Researcher: The target is a bacterial KTSC domain-containing protein: MPSTVIRRFVYDEMEENLWVEFTTGRRYVYSGVPHEVADAFRGAFAKGVYFNTRIRDRFPYREIVHEHPQAETQS

The starting antibody Fv, numbered sequentially along each chain, is: VH: EVQLVESGAEVKKPGSSVKVSCKASGGSFSEVFISWVRQAPGQGLEWMGRILLAFGPARYAQKFQGRVTITADESTSTAYMELSSLRSEDTAVYYCARGGPGPLQRVFQYWGQGTTVTVSS VL: QSALTQPASVSGSLGQSVTISCTGTSSVNLKNKYVSWYQQHPGKAPNLMIYDSNRASGVSNRFSGSKSGNTASLTISGLQAEDEADYYCSSYTRGNRFVFGGGTKLTVL

In silico complex, binder last:
Amino acid sequence: MPSTVIRRFVYDEMEENLWVEFTTGRRYVYSGVPHEVADAFRGAFAKGVYFNTRIRDRFPYREIVHEHPQAETQS
Amino acid sequence: EVQLVESGAEVKKPGSSVKVSCKASGGSFSEVFISWVRQAPGQGLEWMGRILLAFGPARYAQKFQGRVTITADESTSTAYMELSSLRSEDTAVYYCARGGPGPLQRVFQYWGQGTTVTVSS
Amino acid sequence: QSALTQPASVSGSLGQSVTISCTGTSSVNLKNKYVSWYQQHPGKAPNLMIYDSNRASGVSNRFSGSKSGNTASLTISGLQAEDEADYYCSSYTRGNRFVFGGGTKLTVL
Repeated sequence: MPSTVIRRFVYDEMEENLWVEFTTGRRYVYSGVPHEVADAFRGAFAKGVYFNTRIRDRFPYREIVHEHPQAETQS
Repeated sequence: EVQLVESGAEVKKPGSSVKVSCKASGGSFSEVFISWVRQAPGQGLEWMGRILLAFGPARYAQKFQGRVTITADESTSTAYMELSSLRSEDTAVYYCARGGPGPLQRVFQYWGQGTTVTVSS
Repeated sequence: QSALTQPASVSGSLGQSVTISCTGTSSVNLKNKYVSWYQQHPGKAPNLMIYDSNRASGVSNRFSGSKSGNTASLTISGLQAEDEADYYCSSYTRGNRFVFGGGTKLTVL
């Protein structure tokens, strides 16, 4: 298993965003991820391998952080 | 098998806030969107916003930006909608609705029973 | 202030067919978007009837959906008394926010 083991993910079909949470608790959103890439990821036997080879450095991304009390009231 | 159960009817005064809950059961909850849709008496359906329950944040209709807050508690499978600075024209039935998986994220497949909110002085 | 235009009302006799239109406005172009249709009886929550050209589970084959360019259509054949209801179309903007049509009251004569 790669060191960045994926705990869960959700693909937003409308925005084409792939939301990923790793077992470390860190969360990322990957932008512009085509539907077919997200489907292949969902169906991959070794999801960590697929992510590292086809997603990690192929799409714009940002880390999602839990922040100020105002941010907490929105989630 | 999917069910959405909303909180009970509310009577509110102008200027106050209301918070409606929507508890989901059946099916997968963590990978879906919950929307809020309202309907004033004798009027049509009006989408207010949605949230991706697992990750947030919410996205809002422009009309409600700044007055509506949509949140979720994944541990209880419950979404919330809070509407502030209430006016008489906010009197409506408030529905929660969710889509299905994948492309069905674009439709409202399941609906709660509706919560009547009445704003009067 | 609807982003989708529907006729306010339509009517038809038992056994006839009716078509309800839903036309995009400047803020919503329907050509490459899902359009869904909802039936609402008085006092009840809306029910999904059609998404794009597909019928939702349990919906009679008397209901069909189509789209040509910026106009979507819901066709109800073999009208029955229980078809009397309000009908809403829905789609989404370029900014991926949902919108509903103003609704169409169907009267069965």

Modeller: All structures and outcomes here are predictions, not measurements, and real binding may differ.

Researcher: Round one makes VH Ala54Gln and Phe55Leu. The alanine's backbone hydrogen-bonds to target Arg27, and the phenylalanine lies against target Val10, Trp19, Val20, Glu21 and Arg27. Would this variant outcompete the starting design?

Modeller: No, plausibly it would lose, so the start remains the incumbent. The variant cannot be placed reliably on the target. Leucine may cover that broad patch less well than a ring, though the glutamine could also be responsible.

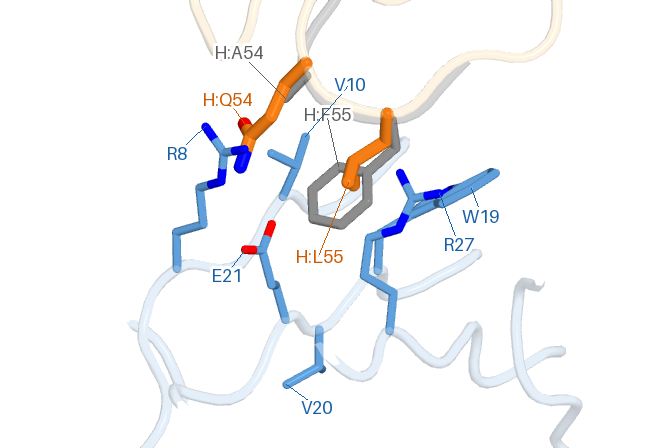
VH Phe55Leu and Ala54Gln, with old side chains gray and new ones orange, near target Val10, Trp19 and Arg27 in blue. Only one of the repeated predictions is pictured each time, with dashes for its possible hydrogen bonds; the text counts only contacts that most of the models share.

Researcher: Round two pairs VH Ala54Ser, at the backbone contact with target Arg27, with VL Phe98Leu, whose original ring touches target Met14. Is that harmful or helpful to the complex?

Modeller: Harmful, by prediction. No dependable binding arrangement emerges. Methionine sits well against aromatic rings, so losing one may matter, but the two substitutions cannot be separated.

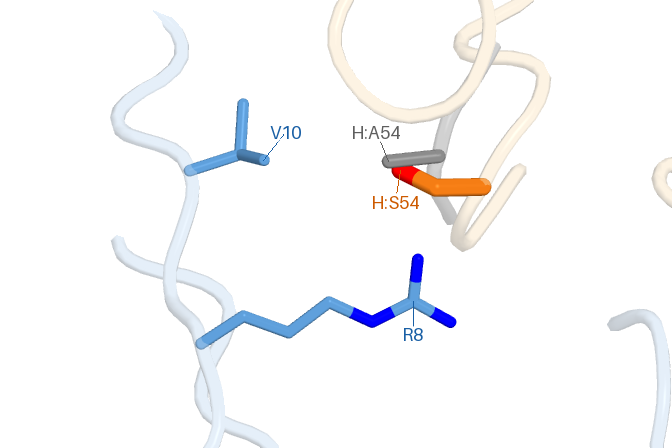
VH Ala54Ser with target Arg8 and Val10.

Researcher: Round three combines VH Ala54Ile, at that same site, with VH Arg106Ser. The arginine contacts target Glu13 and Met14 and hydrogen-bonds to the Glu13 backbone. Does this undermine what the incumbent does well?

Modeller: Yes, it is expected to, and its placement is uncertain. Isoleucine may crowd its loop, or serine may be too small to cover the target's Glu13 and Met14.

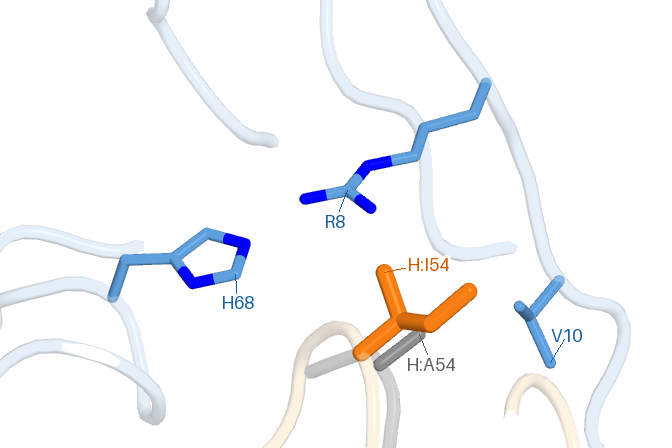
VH Ala54Ile with target Arg8, Val10 and His68.

Researcher: Round four changes that arginine through VH Arg106Leu and adds VH Phe33Arg, where the ring rests on target Asp12. Is it worth pursuing?

Modeller: No, it is predicted to bind far worse. Arginine near aspartate sounds attractive, but no trustworthy pose appears. VH Arg50 already pairs with target Asp12, so another positive charge might crowd it.

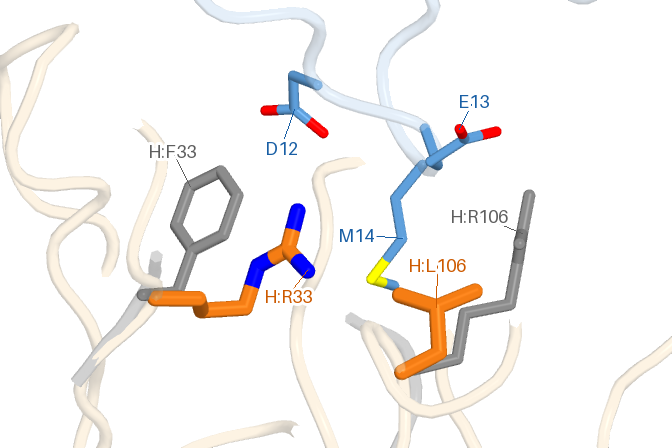
VH Arg106Leu and Phe33Arg, overlaid on the earlier pose, with target Asp12, Glu13 and Met14.

Researcher: Round five tries VH Pro103Lys and Arg106Phe. The proline only grazes target Glu13, while the arginine holds target Glu13 and Met14. Harmful or helpful?

Modeller: Helpful, the prediction suggests, and both enter the incumbent. The binder shifts, and the phenylalanine covers both target residues without the backbone hydrogen bond. The lysine has no stable contact in this pose. Broad packing may matter more than that bond, though neither substitution is tested alone.

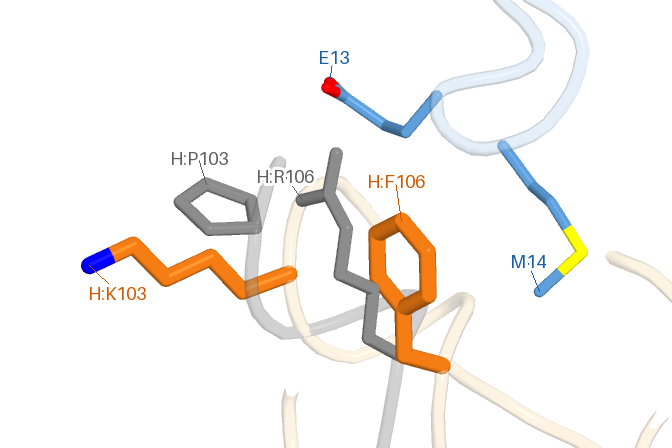
VH Arg106Phe and Pro103Lys with target Glu13 and Met14.

Researcher: Round six makes VL Asn96Tyr and Arg97His. The asparagine touches target Met14 and hydrogen-bonds to its backbone, and the arginine forms a salt bridge with target Glu15. Would this outcompete the incumbent?

Modeller: No, plausibly it would lose badly. Disturbing both polar contacts together may be costly in this design, but without a reliable pose the cause stays open.

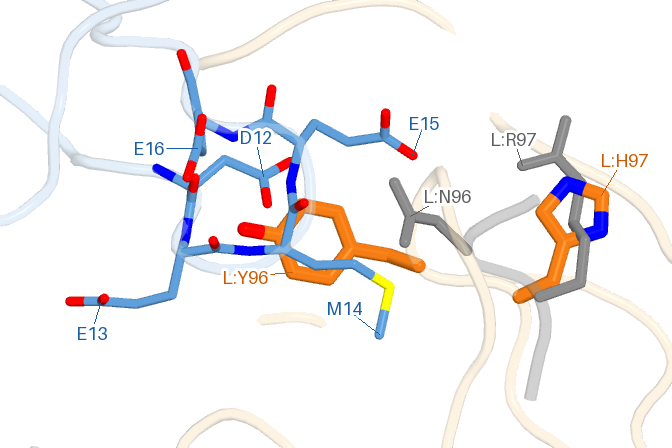
VL Asn96Tyr and Arg97His, overlaid on the earlier pose, with target Met14 and Glu15.

Researcher: Round seven brings VH Leu53Gln, VH Phe55Tyr and VL Tyr92Trp. The leucine has no lasting contact, the phenylalanine covers the patch around target Trp19, and the tyrosine meets target Met14. Does that harm or help the complex?

Modeller: It is predicted to harm it greatly, leaving the pose unresolved. An added hydroxyl may be costly to bury, or tryptophan too bulky, but no single substitution can be blamed.

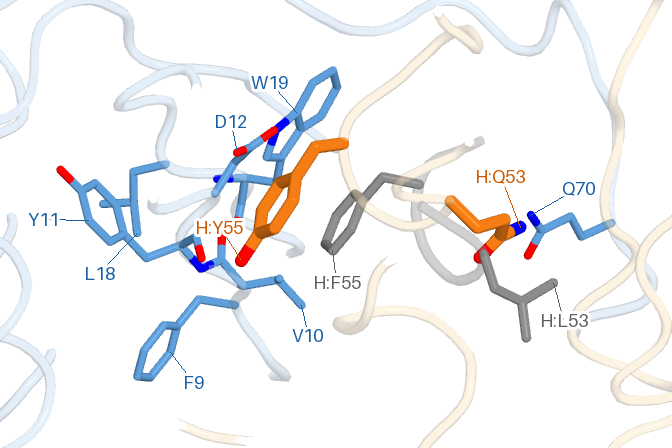
VH Phe55Tyr and Leu53Gln, overlaid on the earlier pose, with target Val10, Asp12 and Trp19.

Researcher: Round eight makes VH Pro57Ala and Gly99Met. The proline leans on target Trp19, and the glycine has no regular partner on the target. Does this undermine the incumbent?

Modeller: No, it is predicted to build on it, and both are kept. The pose moves, with alanine still against target Trp19 and methionine making no steady target contact. The contacts don't explain the gain, which might come from altered loop shape.

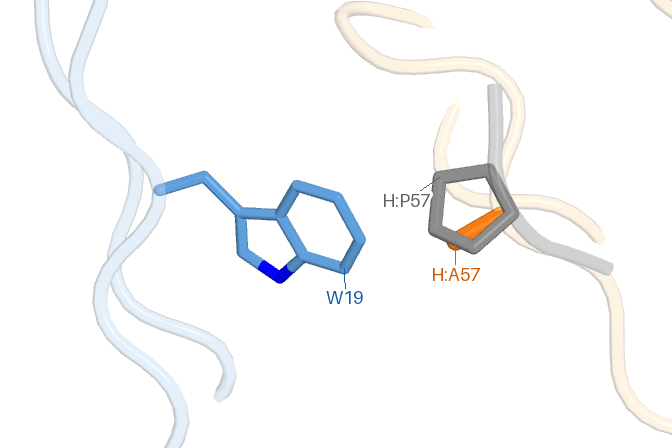
VH Pro57Ala with target Trp19.

Researcher: Round nine has VH Leu53Pro with VL Lys31Gly and Arg97Thr. None of the old residues consistently touches the target in the current pose. Is it worth pursuing?

Modeller: Yes, its modelled binding is better, and all three carry forward. Only the threonine even brushes the target, at Met14. However, the binder resettles: VH Glu31 and Ala54 now meet target Arg8, and VH Arg50 gains a salt bridge with target Glu15. The benefit is probably indirect.

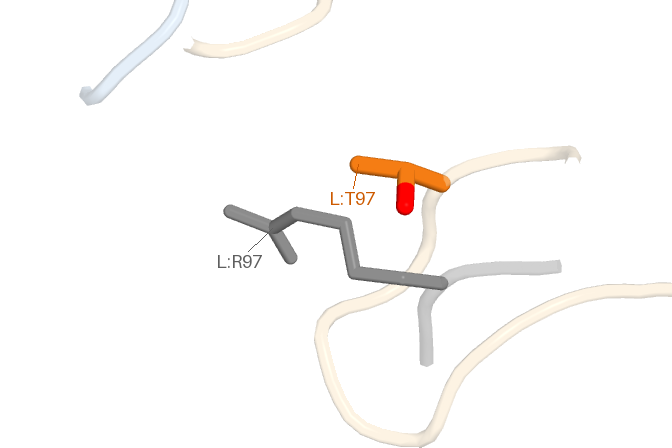
VL Arg97Thr, with no target residue near enough to draw.

Researcher: Round ten pairs VH Gly102His with VL Asn96Tyr. The glycine skims target Glu13, and the asparagine now lies against target Met14 and Glu15. Would this outcompete the incumbent?

Modeller: Plausibly not; they look evenly matched, so the incumbent stays. Tyrosine keeps the asparagine's contacts, histidine reaches target Arg42, and VH Ala54 gains a backbone hydrogen bond to target Arg8. Meanwhile VH Phe106 leaves target Glu13 and Met14, so gains and losses may cancel. This tyrosine, also present in round six, seems tolerable here.

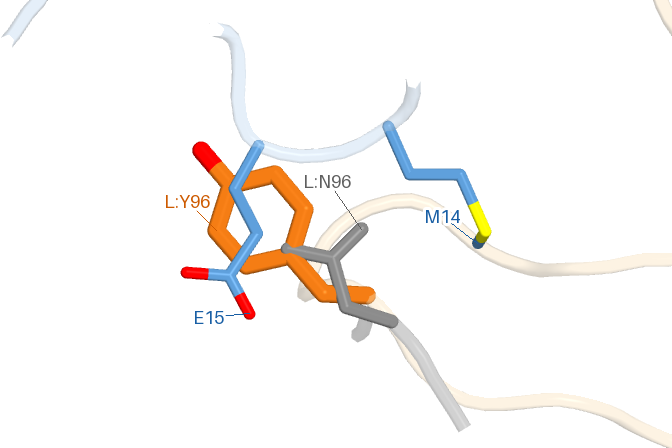
VL Asn96Tyr with target Met14 and Glu15.

Researcher: Round eleven makes VH Arg50Met and Gln105Asn. The arginine bridges target Asp12 and Glu15. The glutamine touches target Glu13 and hydrogen-bonds to the target backbone at Tyr11 and Glu13. Harmful or helpful to the complex?

Modeller: Very harmful, as computed. In a shifted pose, methionine has no stable contact and asparagine merely rests on target Met14. Target Glu13 also loses contact with VH Phe106 and a salt bridge that VH Lys103 makes in the incumbent. Methionine cannot pair with acids, and asparagine is probably too short for the backbone bonds.

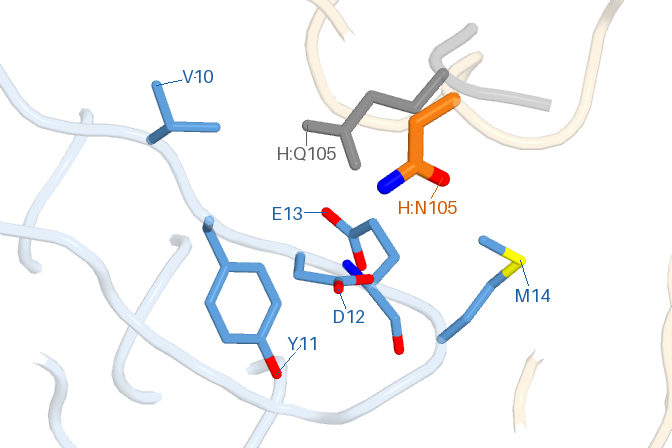
VH Gln105Asn with target Tyr11, Glu13 and Met14.

Researcher: Round twelve tries VH Ser30Tyr, VH Phe55Leu and VL Asn96Arg. The serine grazes target Arg8, the phenylalanine covers target Trp19, Val20, Glu21 and Arg27, and the asparagine meets target Met14 and Glu15. Is the complex harmed or helped?

Modeller: Heavily harmed, in the prediction. Tyrosine settles against target Arg8, and arginine adds a salt bridge to target Glu15. But the binder moves, putting leucine against target Trp19, Val29 and Ile64. VH Arg50 loses both salt bridges, and target Trp19 trades VH Leu52 for VH Ala54. The lost ring may have been holding the binder in register.

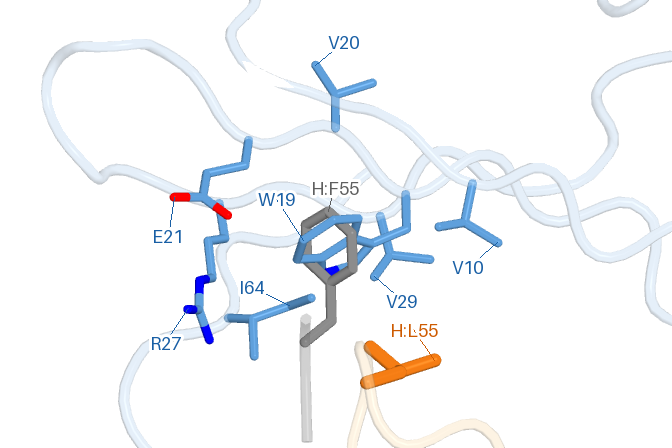
VH Phe55Leu with target Trp19, Arg27, Val29 and Ile64.

Researcher: Round thirteen combines VH Phe33Asn and Arg50Met. Both old residues engage target Asp12, and the arginine also pairs with target Glu15. Does this undermine the incumbent?

Modeller: Yes, predicted binding is worse. Neither new residue holds the target, and the shifted pose breaks the salt bridges from VH Arg59 to target Glu15 and from VH Lys103 to target Asp39. New backbone hydrogen bonds to target Arg8 and Glu15 apparently don't compensate. Both variants lacking VH Arg50 lose, suggesting the acidic site needs its charge.

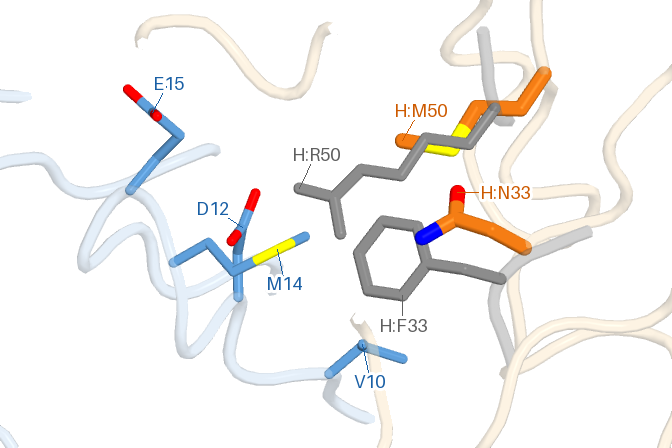
VH Arg50Met and Phe33Asn with target Asp12 and Glu15.

Researcher: Round fourteen makes VH Phe33Asp and Arg59His, replacing the ring on target Asp12 and an arginine paired with target Glu15. Is it worth pursuing?

Modeller: No, expected binding is far worse, with no credible pose. The new aspartate probably repels target Asp12, and histidine, shorter and mostly neutral, is unlikely to preserve the salt bridge.

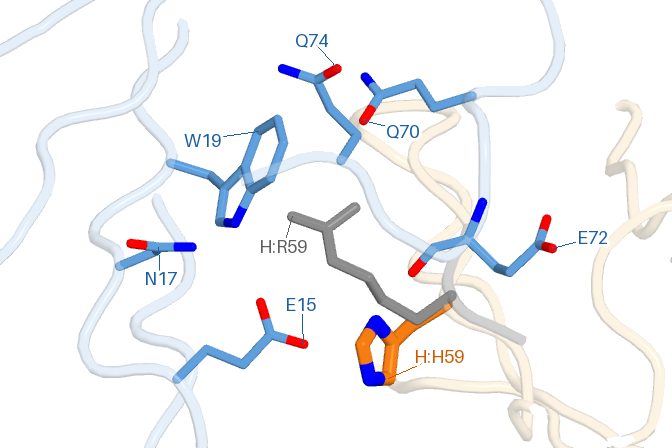
VH Arg59His, overlaid on the earlier pose, with target Glu15, Asn17 and Trp19.

Researcher: Round fifteen has VH Ala58Thr, Lys103Pro and Phe106Pro. The alanine has no steady contact. The lysine pairs with target Glu13 and Asp39, close to the like charge of target Arg42, and the phenylalanine covers target Glu13 and Met14. Harmful or helpful?

Modeller: Severely harmful, the prediction suggests. Of the new residues, only VH Pro106 holds the target, at Met14. The pose changes, adding backbone hydrogen bonds elsewhere but separating VH Phe33 and Arg50 from target Asp12. Two prolines may distort the loop while removing useful charge and surface.

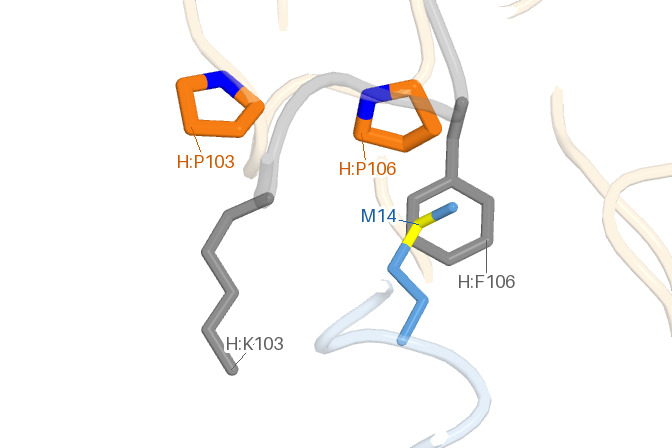
VH Lys103Pro and Phe106Pro with target Met14, the old binder overlaid on the new pose.

Researcher: Round sixteen makes VH Leu52Val and Phe106Val. The leucine spans target Val10 and Trp19, and the phenylalanine spans target Glu13 and Met14. Would this outcompete the incumbent?

Modeller: No, plausibly it would lose. VH Val52 keeps only target Val10, VH Val106 keeps only target Met14, and VH Arg50 loses its bridge to target Glu15. Valine seems too short to span either pair.

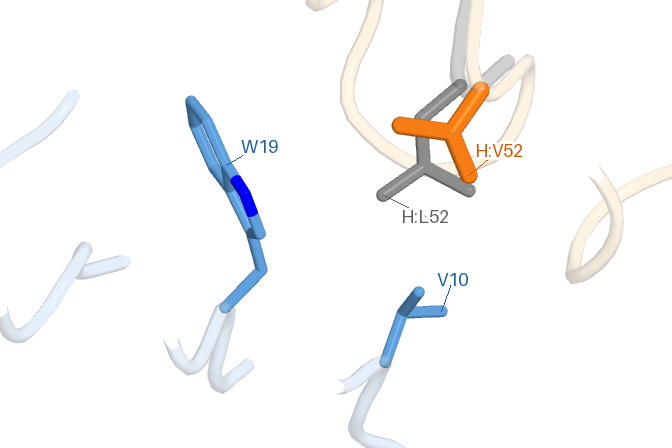
VH Leu52Val with target Val10 and Trp19.

Researcher: Which design is best overall?

Modeller: The one from round nine, carrying VH Leu53Pro, Pro57Ala, Gly99Met, Pro103Lys and Arg106Phe with VL Lys31Gly and Arg97Thr. It has a confidently modelled interface and is predicted to bind far better than the start: VH: EVQLVESGAEVKKPGSSVKVSCKASGGSFSEVFISWVRQAPGQGLEWMGRILPAFGAARYAQKFQGRVTITADESTSTAYMELSSLRSEDTAVYYCARMGPGKLQFVFQYWGQGTTVTVSS VL: QSALTQPASVSGSLGQSVTISCTGTSSVNLGNKYVSWYQQHPGKAPNLMIYDSNRASGVSNRFSGSKSGNTASLTISGLQAEDEADYYCSSYTRGNTFVFGGGTKLTVL

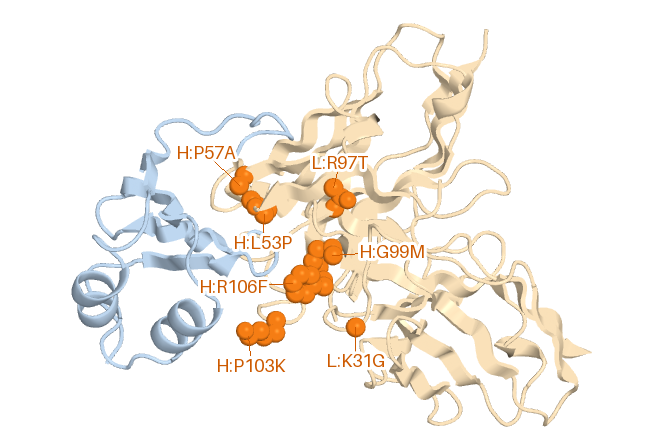
The whole final complex, with the target pale blue, the binder pale orange and side chains that differ from the start as orange spheres.

Researcher: What does this target want from a binder?

Modeller: The predictions favor positive side chains facing its acids: VH Arg50 at target Asp12 and Glu15, VH Arg59 at target Glu15, and VH Lys103 at target Glu13 and Asp39. VH Gln105 supplies a polar group with enough reach for the target backbone.

They also favor broad hydrophobic cover, with VH Leu52 and Phe55 around target Trp19, VH Phe33 against target Asp12, and VH Phe106 and VL Phe98 on target Met14. VH position 54 seems best left as alanine, while loop positions with little direct contact offer room to adjust the pose.

Every round changes several residues, so these preferences are inferences. On that footing, the predictions argue against shrinking the hydrophobic contacts, removing VH Arg50 or Arg59, placing an acid beside target Asp12, or putting prolines at both VH 103 and 106.